Side-chain swaps in a minibinder against a grass dirigent protein

A phenylalanine on a loop of the target, a dirigent protein from the grass family (Poaceae), lay against two helices of an 89-residue minibinder. Variants of this binder were each compared with the best design so far, called the reference. All structures and outcomes described here were computed, and none was confirmed by experiment.

Target sequence: MASSSTSSPLPALLLLVLLAASSAAGEDVAAAGGRDKLTRIRVYMHERFAGANATALAVVPSPLGANEAFGRVAVLDDELRDGPDRASSALIGRFQGVVAGTSLPGTAPPASFQSAISLVFTAGEHAGSTLSMVGPVLGFAGAIERPLVGGTGAFRMARGYCVMTAAAAASTAVSVVFETDLFVLLHKP

Starting binder sequence: DEEVFAMVGAIADSDDEDDTPEIKKMQKAFKKALDAYKSGKMSLKDAAQIFIDAQDAVKDELANSFIMYMLYDELKQMYKEAKAAEKAA

Computed backbone of the complex, before any changes:
């Protein structure tokens, strides 16, 4: 039984409809300030957490035990690619940072994490620029949303949000791929 | 709980060259318990306990993954709720 299709993210058309609804509301935002442009960037984050090529490493264990998330700290140097299949996609950047377990047992399942991440673009349209993401990971069901709080290069003064959805069909027991939409609002002076 | 079952099923059905024999054992346990639950042969409480025990057996191998910690916490919550539901009945 191939159950990977049952965990597929919402169709891209539905996500575009939700973005269009936000863009209609964004008409008010444009009227309120300078000419802000909402840009959608789709990338794929590839993380491997076992084996010789692991890109995520636990560096502080939880003081509550090996299966507990609270107090755990891991560092990430994950790939950003232009597609979900590692073999046929191009490397376009890195997803680098720190993730810490910040929920005590029993407070909110699944365990909650806090993250500080730089998306560092090394190739493609945005090469040489970075986006900064700081915020919570509150669960894996559905989408993981975190704010974009700034950036460098082309993304100086950027604001926005990131929506990450696990691509179960491309993931394994020791690796995960996230479909990643970056909704970037740039203020043009 | 449908998202938790989807993750359990996806892990059980996956194949990676870095899967160890211990991870493959977890995958088999996940698959067997999930199938037994879906067919009515096993309670939710008992299936959740099997998922928990199977993942615990490989905890050191998966220690780098925040996804696995989220899953483990969800499985514990599933067990807790299933146990409470059986006691209330």
């Amino acid at each position: 039984m191939a159950s990977s299709s049952t965990s597929s993210p919402l169709p891209a058309l539905l996500l575009l409809v939700l973005l269009a609804a936000s863009s209609a509301a964004g008409e008010d935002v444009a009227a309120a300030g300078g000419r802000d442009k909402l840009t959608r960037i789709r990338v794929y984050m590839h993380e491997r957490f076992a084996g010789a090529n692991a890109t995520a490493l636990a560096v502080v264990p939880s003081p509550l035990g090996a299966n507990e998330a609270f107090g755990r700290v891991a560092v990430l140097d994950d790939e950003l690619r232009d597609g979900p299949d590692r073999a046929s996609s191009a490397l376009i950047g890195r997803f680098q940072g720190v993730v810490a377990g910040t929920s005590l047992p029993g407070t909110a399942p699944p365990a909650s994490f806090q993250s500080a991440i730089s998306l560092v673009f090394t190739a493609g349209e945005h090469a040489g620029s970075t986006l900064s993401m700081v915020g919570p990971v509150l669960g894996f069901a559905g989408a993981i949303e975190r704010p974009l709080v700034g950036g460098t290069g082309a993304f100086r003064m950027a604001r926005g949000y990131c929506v990450m959805t696990a691509a179960a069909a491309a993931s394994t027991a020791v690796s995960v791929v996230f479909e990643t939409d970056l909704f970037v609002l740039l203020h043009k002076p | 709980d449908e998202e938790v079952f989807a993750m359990v099923g996806a892990i059980a059905d996956s194949d990676d060259e870095d899967d160890t024999p211990e991870i493959k054992k977890m995958q088999k346990a996940f698959k067997k318990a999930l199938d037994a639950y879906k067919s009515g042969k096993m309670s939710l409480k008992d299936a959740a306990q099997i998922f928990i025990d199977a993942q615990d057996a490989v905890k050191d191998e998966l220690a780098n993954s925040f996804i696995m910690y989220m899953l483990y916490d969800e499985l514990k919550q599933m067990y807790k709720e299933a146990k409470a539901a059986e006691k209330a009945a």

That phenylalanine, target F140, met M7 of the binder's first helix and M70, L71 and E74 of its fourth. The binder loop leading into the fourth helix ran past target F49 and R72, while the loop after the first helix reached target R48 and the stretch from T172 to V174.

The first candidate, S14→H/Y72→T, was strongly disfavored by the calculation. Binder S14, in the loop after the first helix, had formed a hydrogen bond to the backbone of target A173, whereas histidine kept only the contact with T172. In the fourth helix, threonine lost the tyrosine's packing against target N67. Binder D16 also let go of target T172 and V174, although binder I23 reached V174. Either swap could have caused the decline.

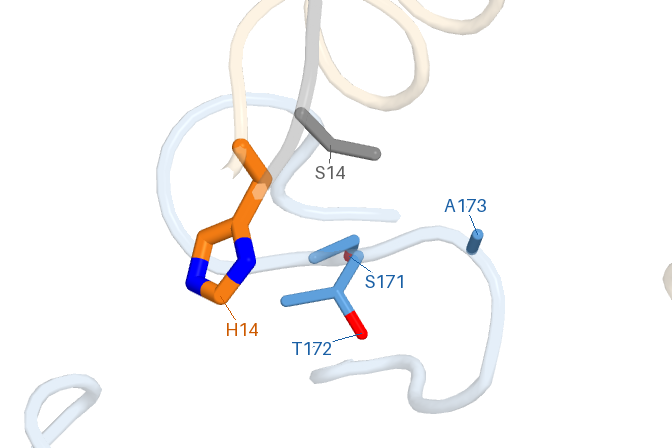
S14→H beside target S171, T172 and A173, with the old side chain in gray, the new one in orange and target residues in blue. Only one of the repeated predictions is pictured each time, with dashes for its possible hydrogen bonds; the text goes by what most predictions agree on, which may be fewer bonds.

With S65→R, the binder was less likely to bind, by the model. This serine, just before the fourth helix, had rested against target F49, but arginine only grazed target R72. Binder I67 gained contact with F49, while binder N64 lost its packing there and its hydrogen bonds to the backbone of target F49 and A58. A long, charged side chain probably unsettled the loop.

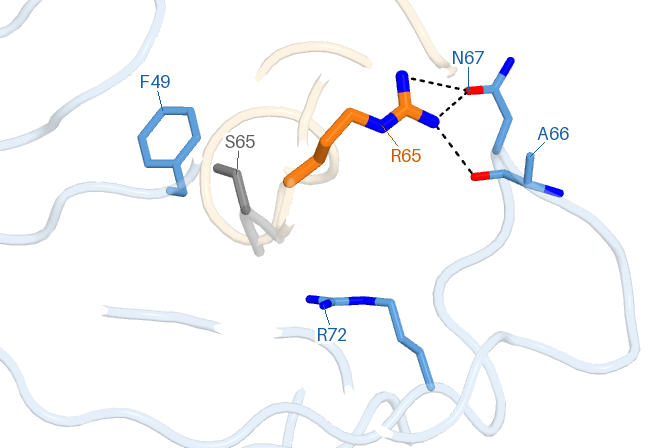
S65→R with target F49, A66, N67 and R72.

A63→W, in the same loop, left the predicted binding about the same. The alanine's backbone hydrogen bond to target R72 gave way to packing and a hydrogen bond with target N67. Contacts shifted elsewhere too: binder S65 gained a hydrogen bond to target E47, for example, and binder K59 parted from N67. Gains and losses may have cancelled, and alanine was retained.

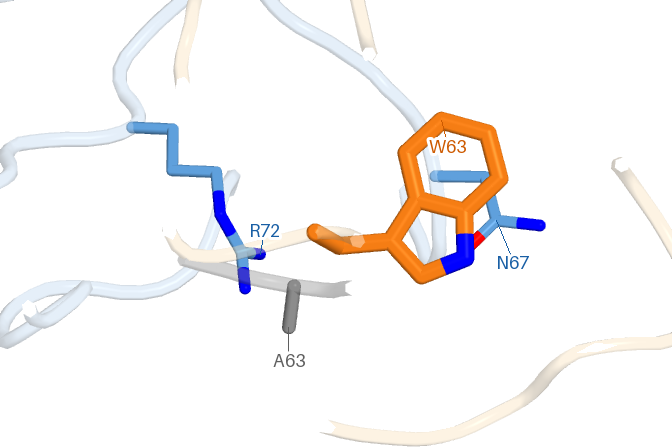
A63→W with target N67 and R72.

The calculation neither favored nor disfavored E61→D, in the third helix. Glutamate and aspartate both made only glancing contact with target F49 and A50, so shortening the side chain while keeping its charge had little to disturb.

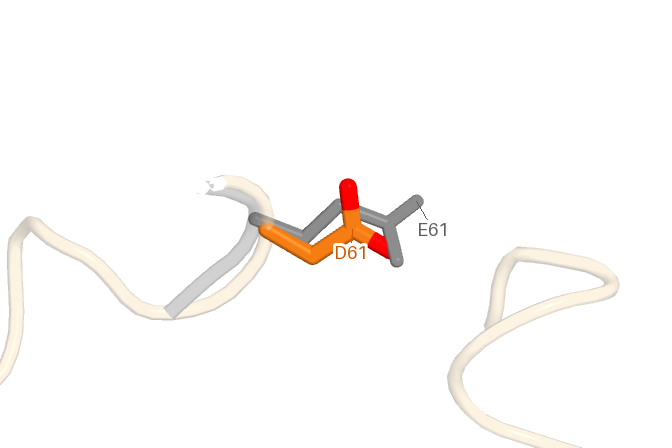
E61→D, with no target residue near enough to be drawn.

The candidate carrying Y69→I was expected to be a stronger binder and became the reference. From the fourth helix, tyrosine had lain against target N67, E68, A69, R72 and F113 and formed a hydrogen bond to the backbone of target A66. Isoleucine kept the same packing partners without that bond. A compact, branched hydrocarbon may have fitted more comfortably, but the contacts alone did not explain the gain.

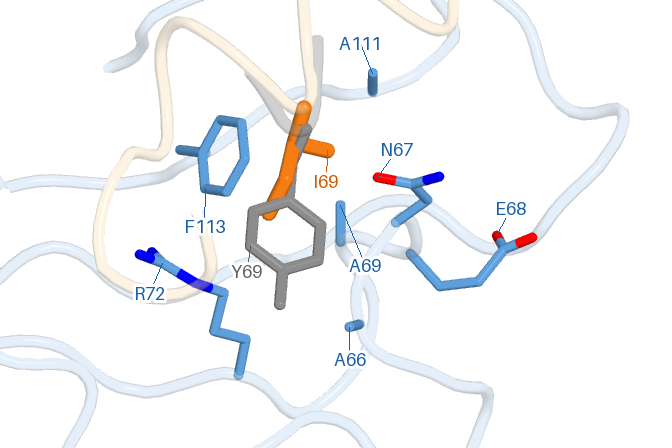
Y69→I among target A66, N67, E68, A69, R72 and F113.

S65→I/L71→Y made the design far less likely to bind, by the model. Isoleucine added contact with target A50 and a backbone hydrogen bond to target R72. Tyrosine, in the fourth helix, added contact with target A141 and a hydrogen bond to the backbone of F140. However, binder M7 lost target F140, and binder L62 and N64 lost their packing against target F49. The larger side chains may have displaced useful neighbors, though their separate effects were unknown.

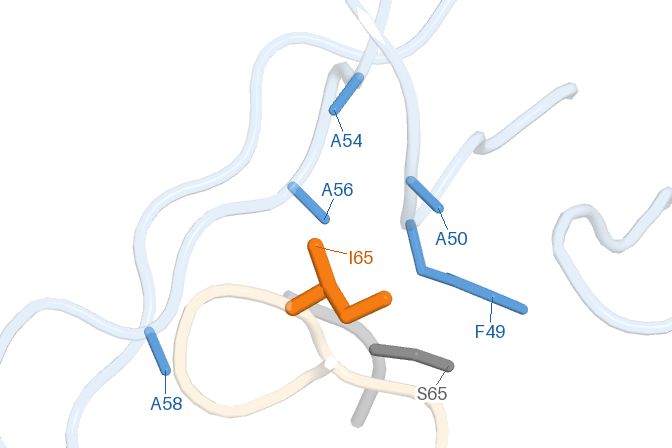
S65→I, with the old binder laid onto the new pose, near target F49, A50, A54, A56 and A58.

F66→S/E74→Y, both in the fourth helix, was favored by the calculation, and the pair was carried forward. Binder F66 had contacted target F113 and V137; serine kept F113 and formed a hydrogen bond to target R72. Binder E74 had only brushed target F140 and A141 in the reference, whereas tyrosine lay along P110, G139, F140 and A141 and hydrogen-bonded to the backbone of F140 and A141. Binder E3 lost a hydrogen bond to the backbone of target G142. Both new residues plausibly suited their surroundings, but neither could be credited alone.

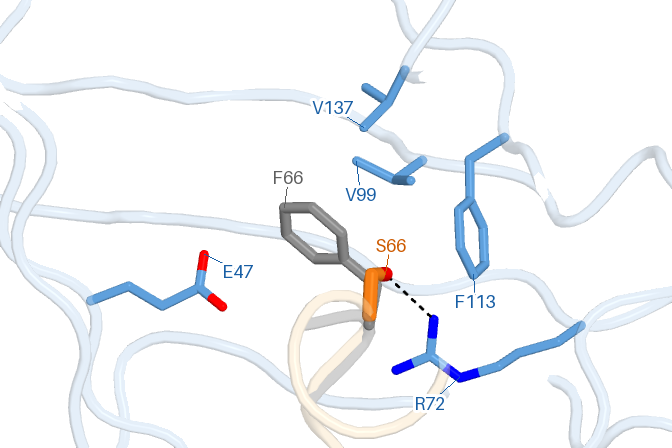
F66→S with target E47, R72, V99, F113 and V137.

S65→W/I67→W was expected to give a much weaker binder. Binder W65 still touched target F49, and W67, in the fourth helix, kept target F178 while exchanging F140 for V176. Binder M7 lost target A168, binder L62 lost F49, and binder N64 lost its hydrogen bond to the F49 backbone. Two indole rings so close together may have been more than the site could accommodate.

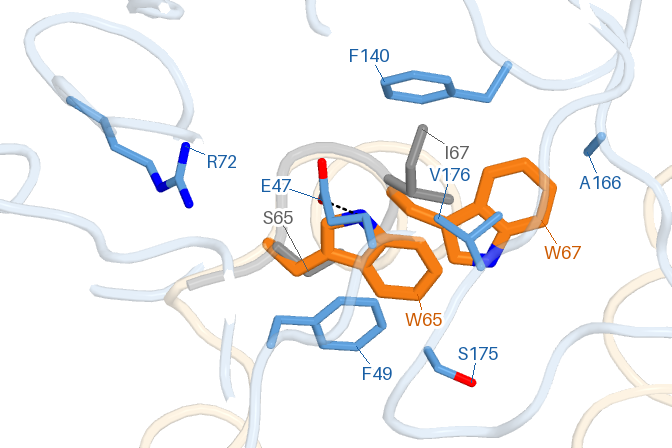
S65→W/I67→W with target E47, F49, R72, F140 and V176.

The calculation disfavored D16→S, in the loop after the first helix. Aspartate had formed a salt bridge with target R48, hydrogen-bonded to target T172 and nestled against T172 and V174. Serine scarcely reached the latter residues and had no charge to offer the arginine, which suggested that the carboxylate helped anchor this loop.

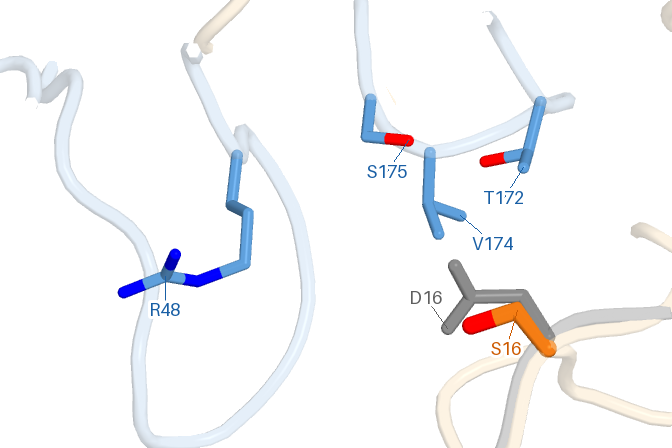
D16→S with target R48, T172, V174 and S175.

After I67→F, the design was more likely to bind, by the model, and it became the reference. Phenylalanine preserved the isoleucine's contacts with target F140 and F178 and extended to V176. Binder E3 regained its hydrogen bond to target G142, while binder N64 lost its own to target F49. The phenyl ring appeared to span this hydrophobic patch, where isoleucine had missed V176 and tryptophan, in a paired swap, had missed F140.

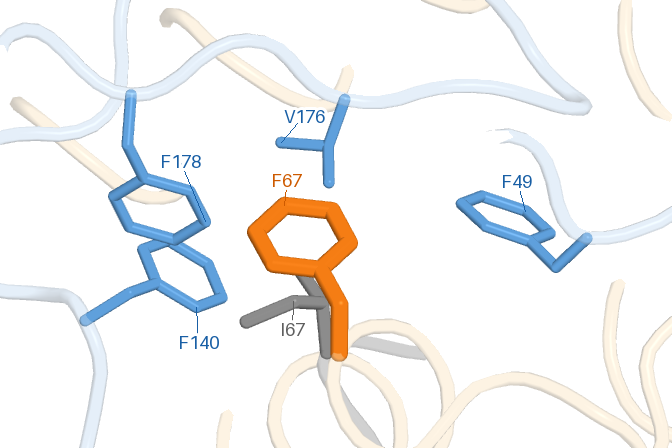
I67→F with target F49, F140, V176 and F178.

D60→N was expected to bind about as well as the reference and was not kept. This position in the third helix only skimmed target A66 with either residue, so its charge seemed to matter little.

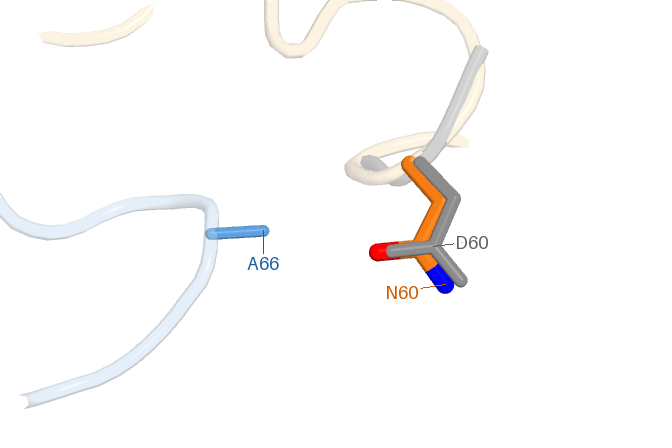
D60→N beside target A66.

In the first helix, E3→V made binding neither more nor less likely, by the model. Valine stayed against target A141, gave up the glutamate's hydrogen bond to the backbone of target G142 and picked up contact with F140. Binder M70 also reached target P110. The trade of polar for nonpolar contact looked roughly even, and glutamate remained.

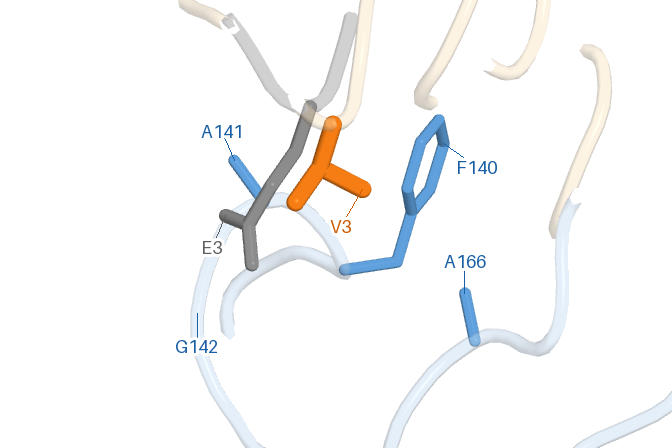
E3→V with target F140, A141, G142 and A166.

S14→Y/M68→L was heavily disfavored by the calculation. Tyrosine found no lasting partner, forfeiting the serine's contact with target T172 and its hydrogen bond to the A173 backbone. Leucine, in the fourth helix, met target F49 as methionine had. The visible loss was therefore at binder position 14, where histidine had lost the same bond, although a cost from leucine could not be excluded.

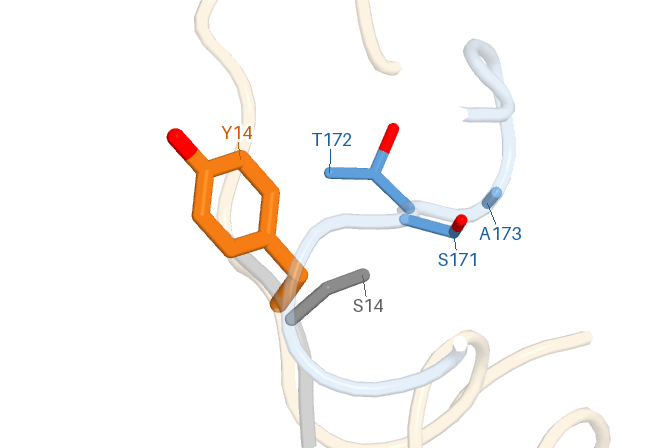
S14→Y with target S171, T172 and A173.

With M70→T/Q77→S in the fourth helix, a weaker binder was expected. Methionine had stretched across target F113, V137, G139 and F140, while the shorter, more polar threonine touched only P110 and F140. Binder position 77 contacted target P109 both before and after. Reduced hydrophobic coverage at position 70 was the likelier cause, but no candidate separated the swaps.

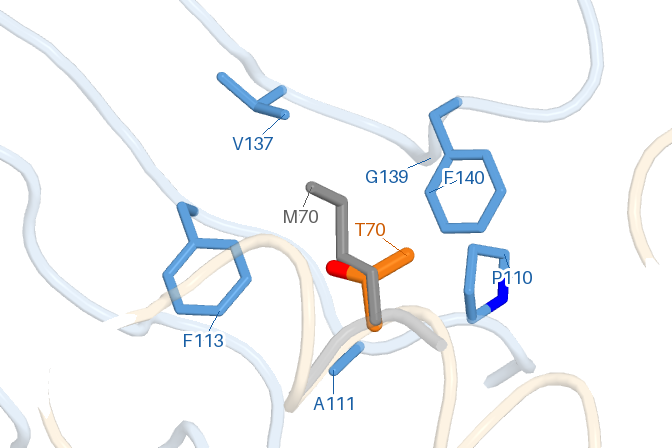
M70→T with target P110, F113, V137, G139 and F140.

The calculation was indifferent to S66→N, and serine stayed. Asparagine maintained the hydrogen bond to target R72 and the contact with F113, and it also touched target V99. Either small polar side chain seemed able to partner the arginine.

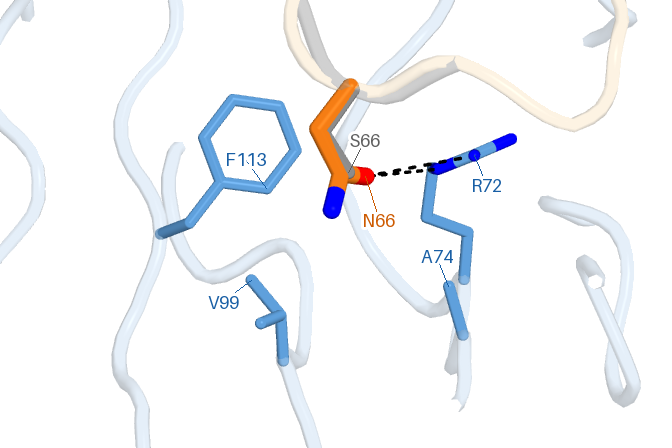
S66→N with target R72, A74, V99 and F113.

M7→F/A63→E was about as likely to bind as the reference, by the model, and was not adopted. In the first helix, phenylalanine added target A166 and A167 to the methionine's partners F140, A168 and S171, while binder Y74 lost target G139. Glutamate kept the hydrogen bond to target R72, which came from the binder's backbone. Broader contact brought no evident benefit in this pairing.

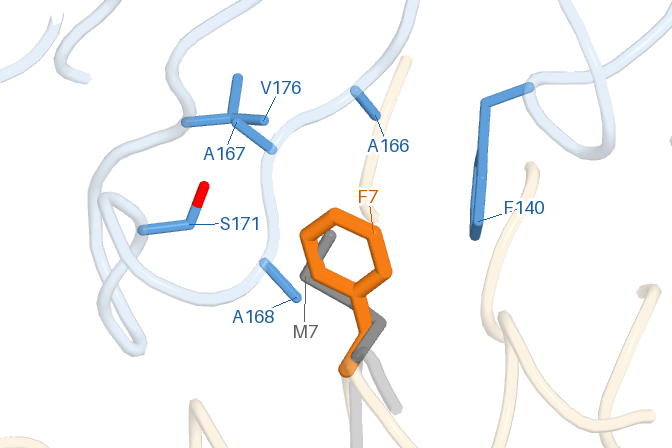
M7→F with target F140, A166, A167, A168 and S171.

K59→Q, in the third helix, was expected to be neither a stronger nor a weaker binder. Lysine had leaned on target A66 and N67, and glutamine kept only A66. The lysine's charge and extra reach apparently contributed little, and the reference stood.

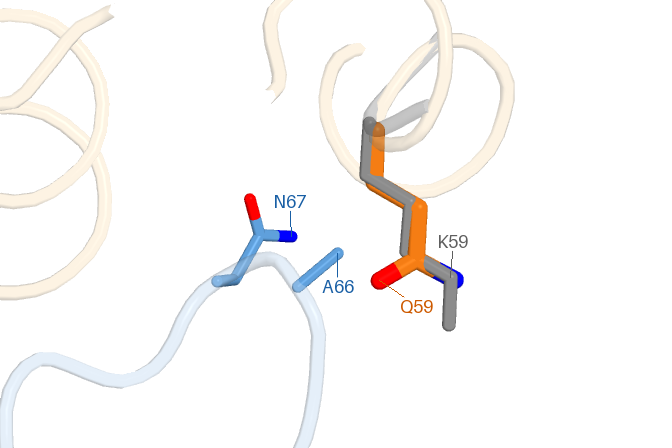
K59→Q with target A66 and N67.

The best design overall therefore carried F66→S/I67→F/Y69→I/E74→Y, all in the fourth helix. It was strongly favored over the starting binder by the calculation, and its interface was predicted with confidence.

Final binder sequence: DEEVFAMVGAIADSDDEDDTPEIKKMQKAFKKALDAYKSGKMSLKDAAQIFIDAQDAVKDELANSSFMIMLYDYLKQMYKEAKAAEKAA

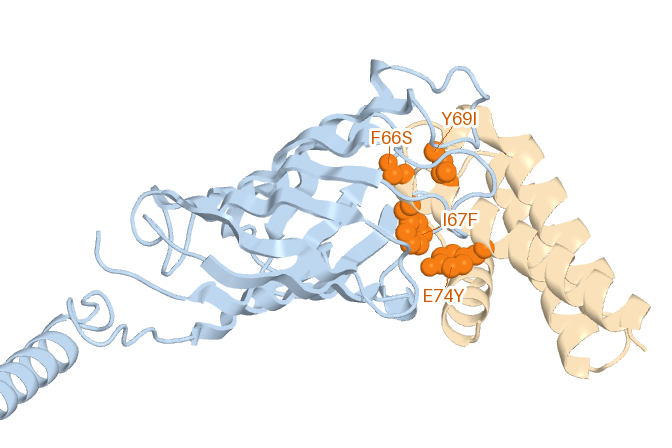
The whole final complex, with the target in pale blue, the binder in pale orange and the side chains that differ from the start as orange spheres.

Against this target, the predictions favored an interface carried by the binder's fourth helix. They preferred phenylalanine at binder position 67, spanning target F140, V176 and F178, and isoleucine over tyrosine at position 69, beside target A69 and F113. Serine at binder position 66, bonded to target R72, was favored together with tyrosine at position 74 along the F140 loop, and asparagine could stand in for the serine. A long hydrophobic side chain at binder position 70 appeared worth keeping, on the evidence of a paired swap.

In the binder's loops, the predictions favored aspartate at position 16, facing target R48, and small serines at positions 14 and 65. They argued against removing that acid or enlarging those serines, with the caution that position 14 was never changed alone and position 65 only once. Binder positions 3, 7, 59, 60, 61 and 63 tolerated the swaps tried. Added bulk was best avoided wherever it came at the expense of the loop contacts around target F49 or the hydrogen bond to target A173.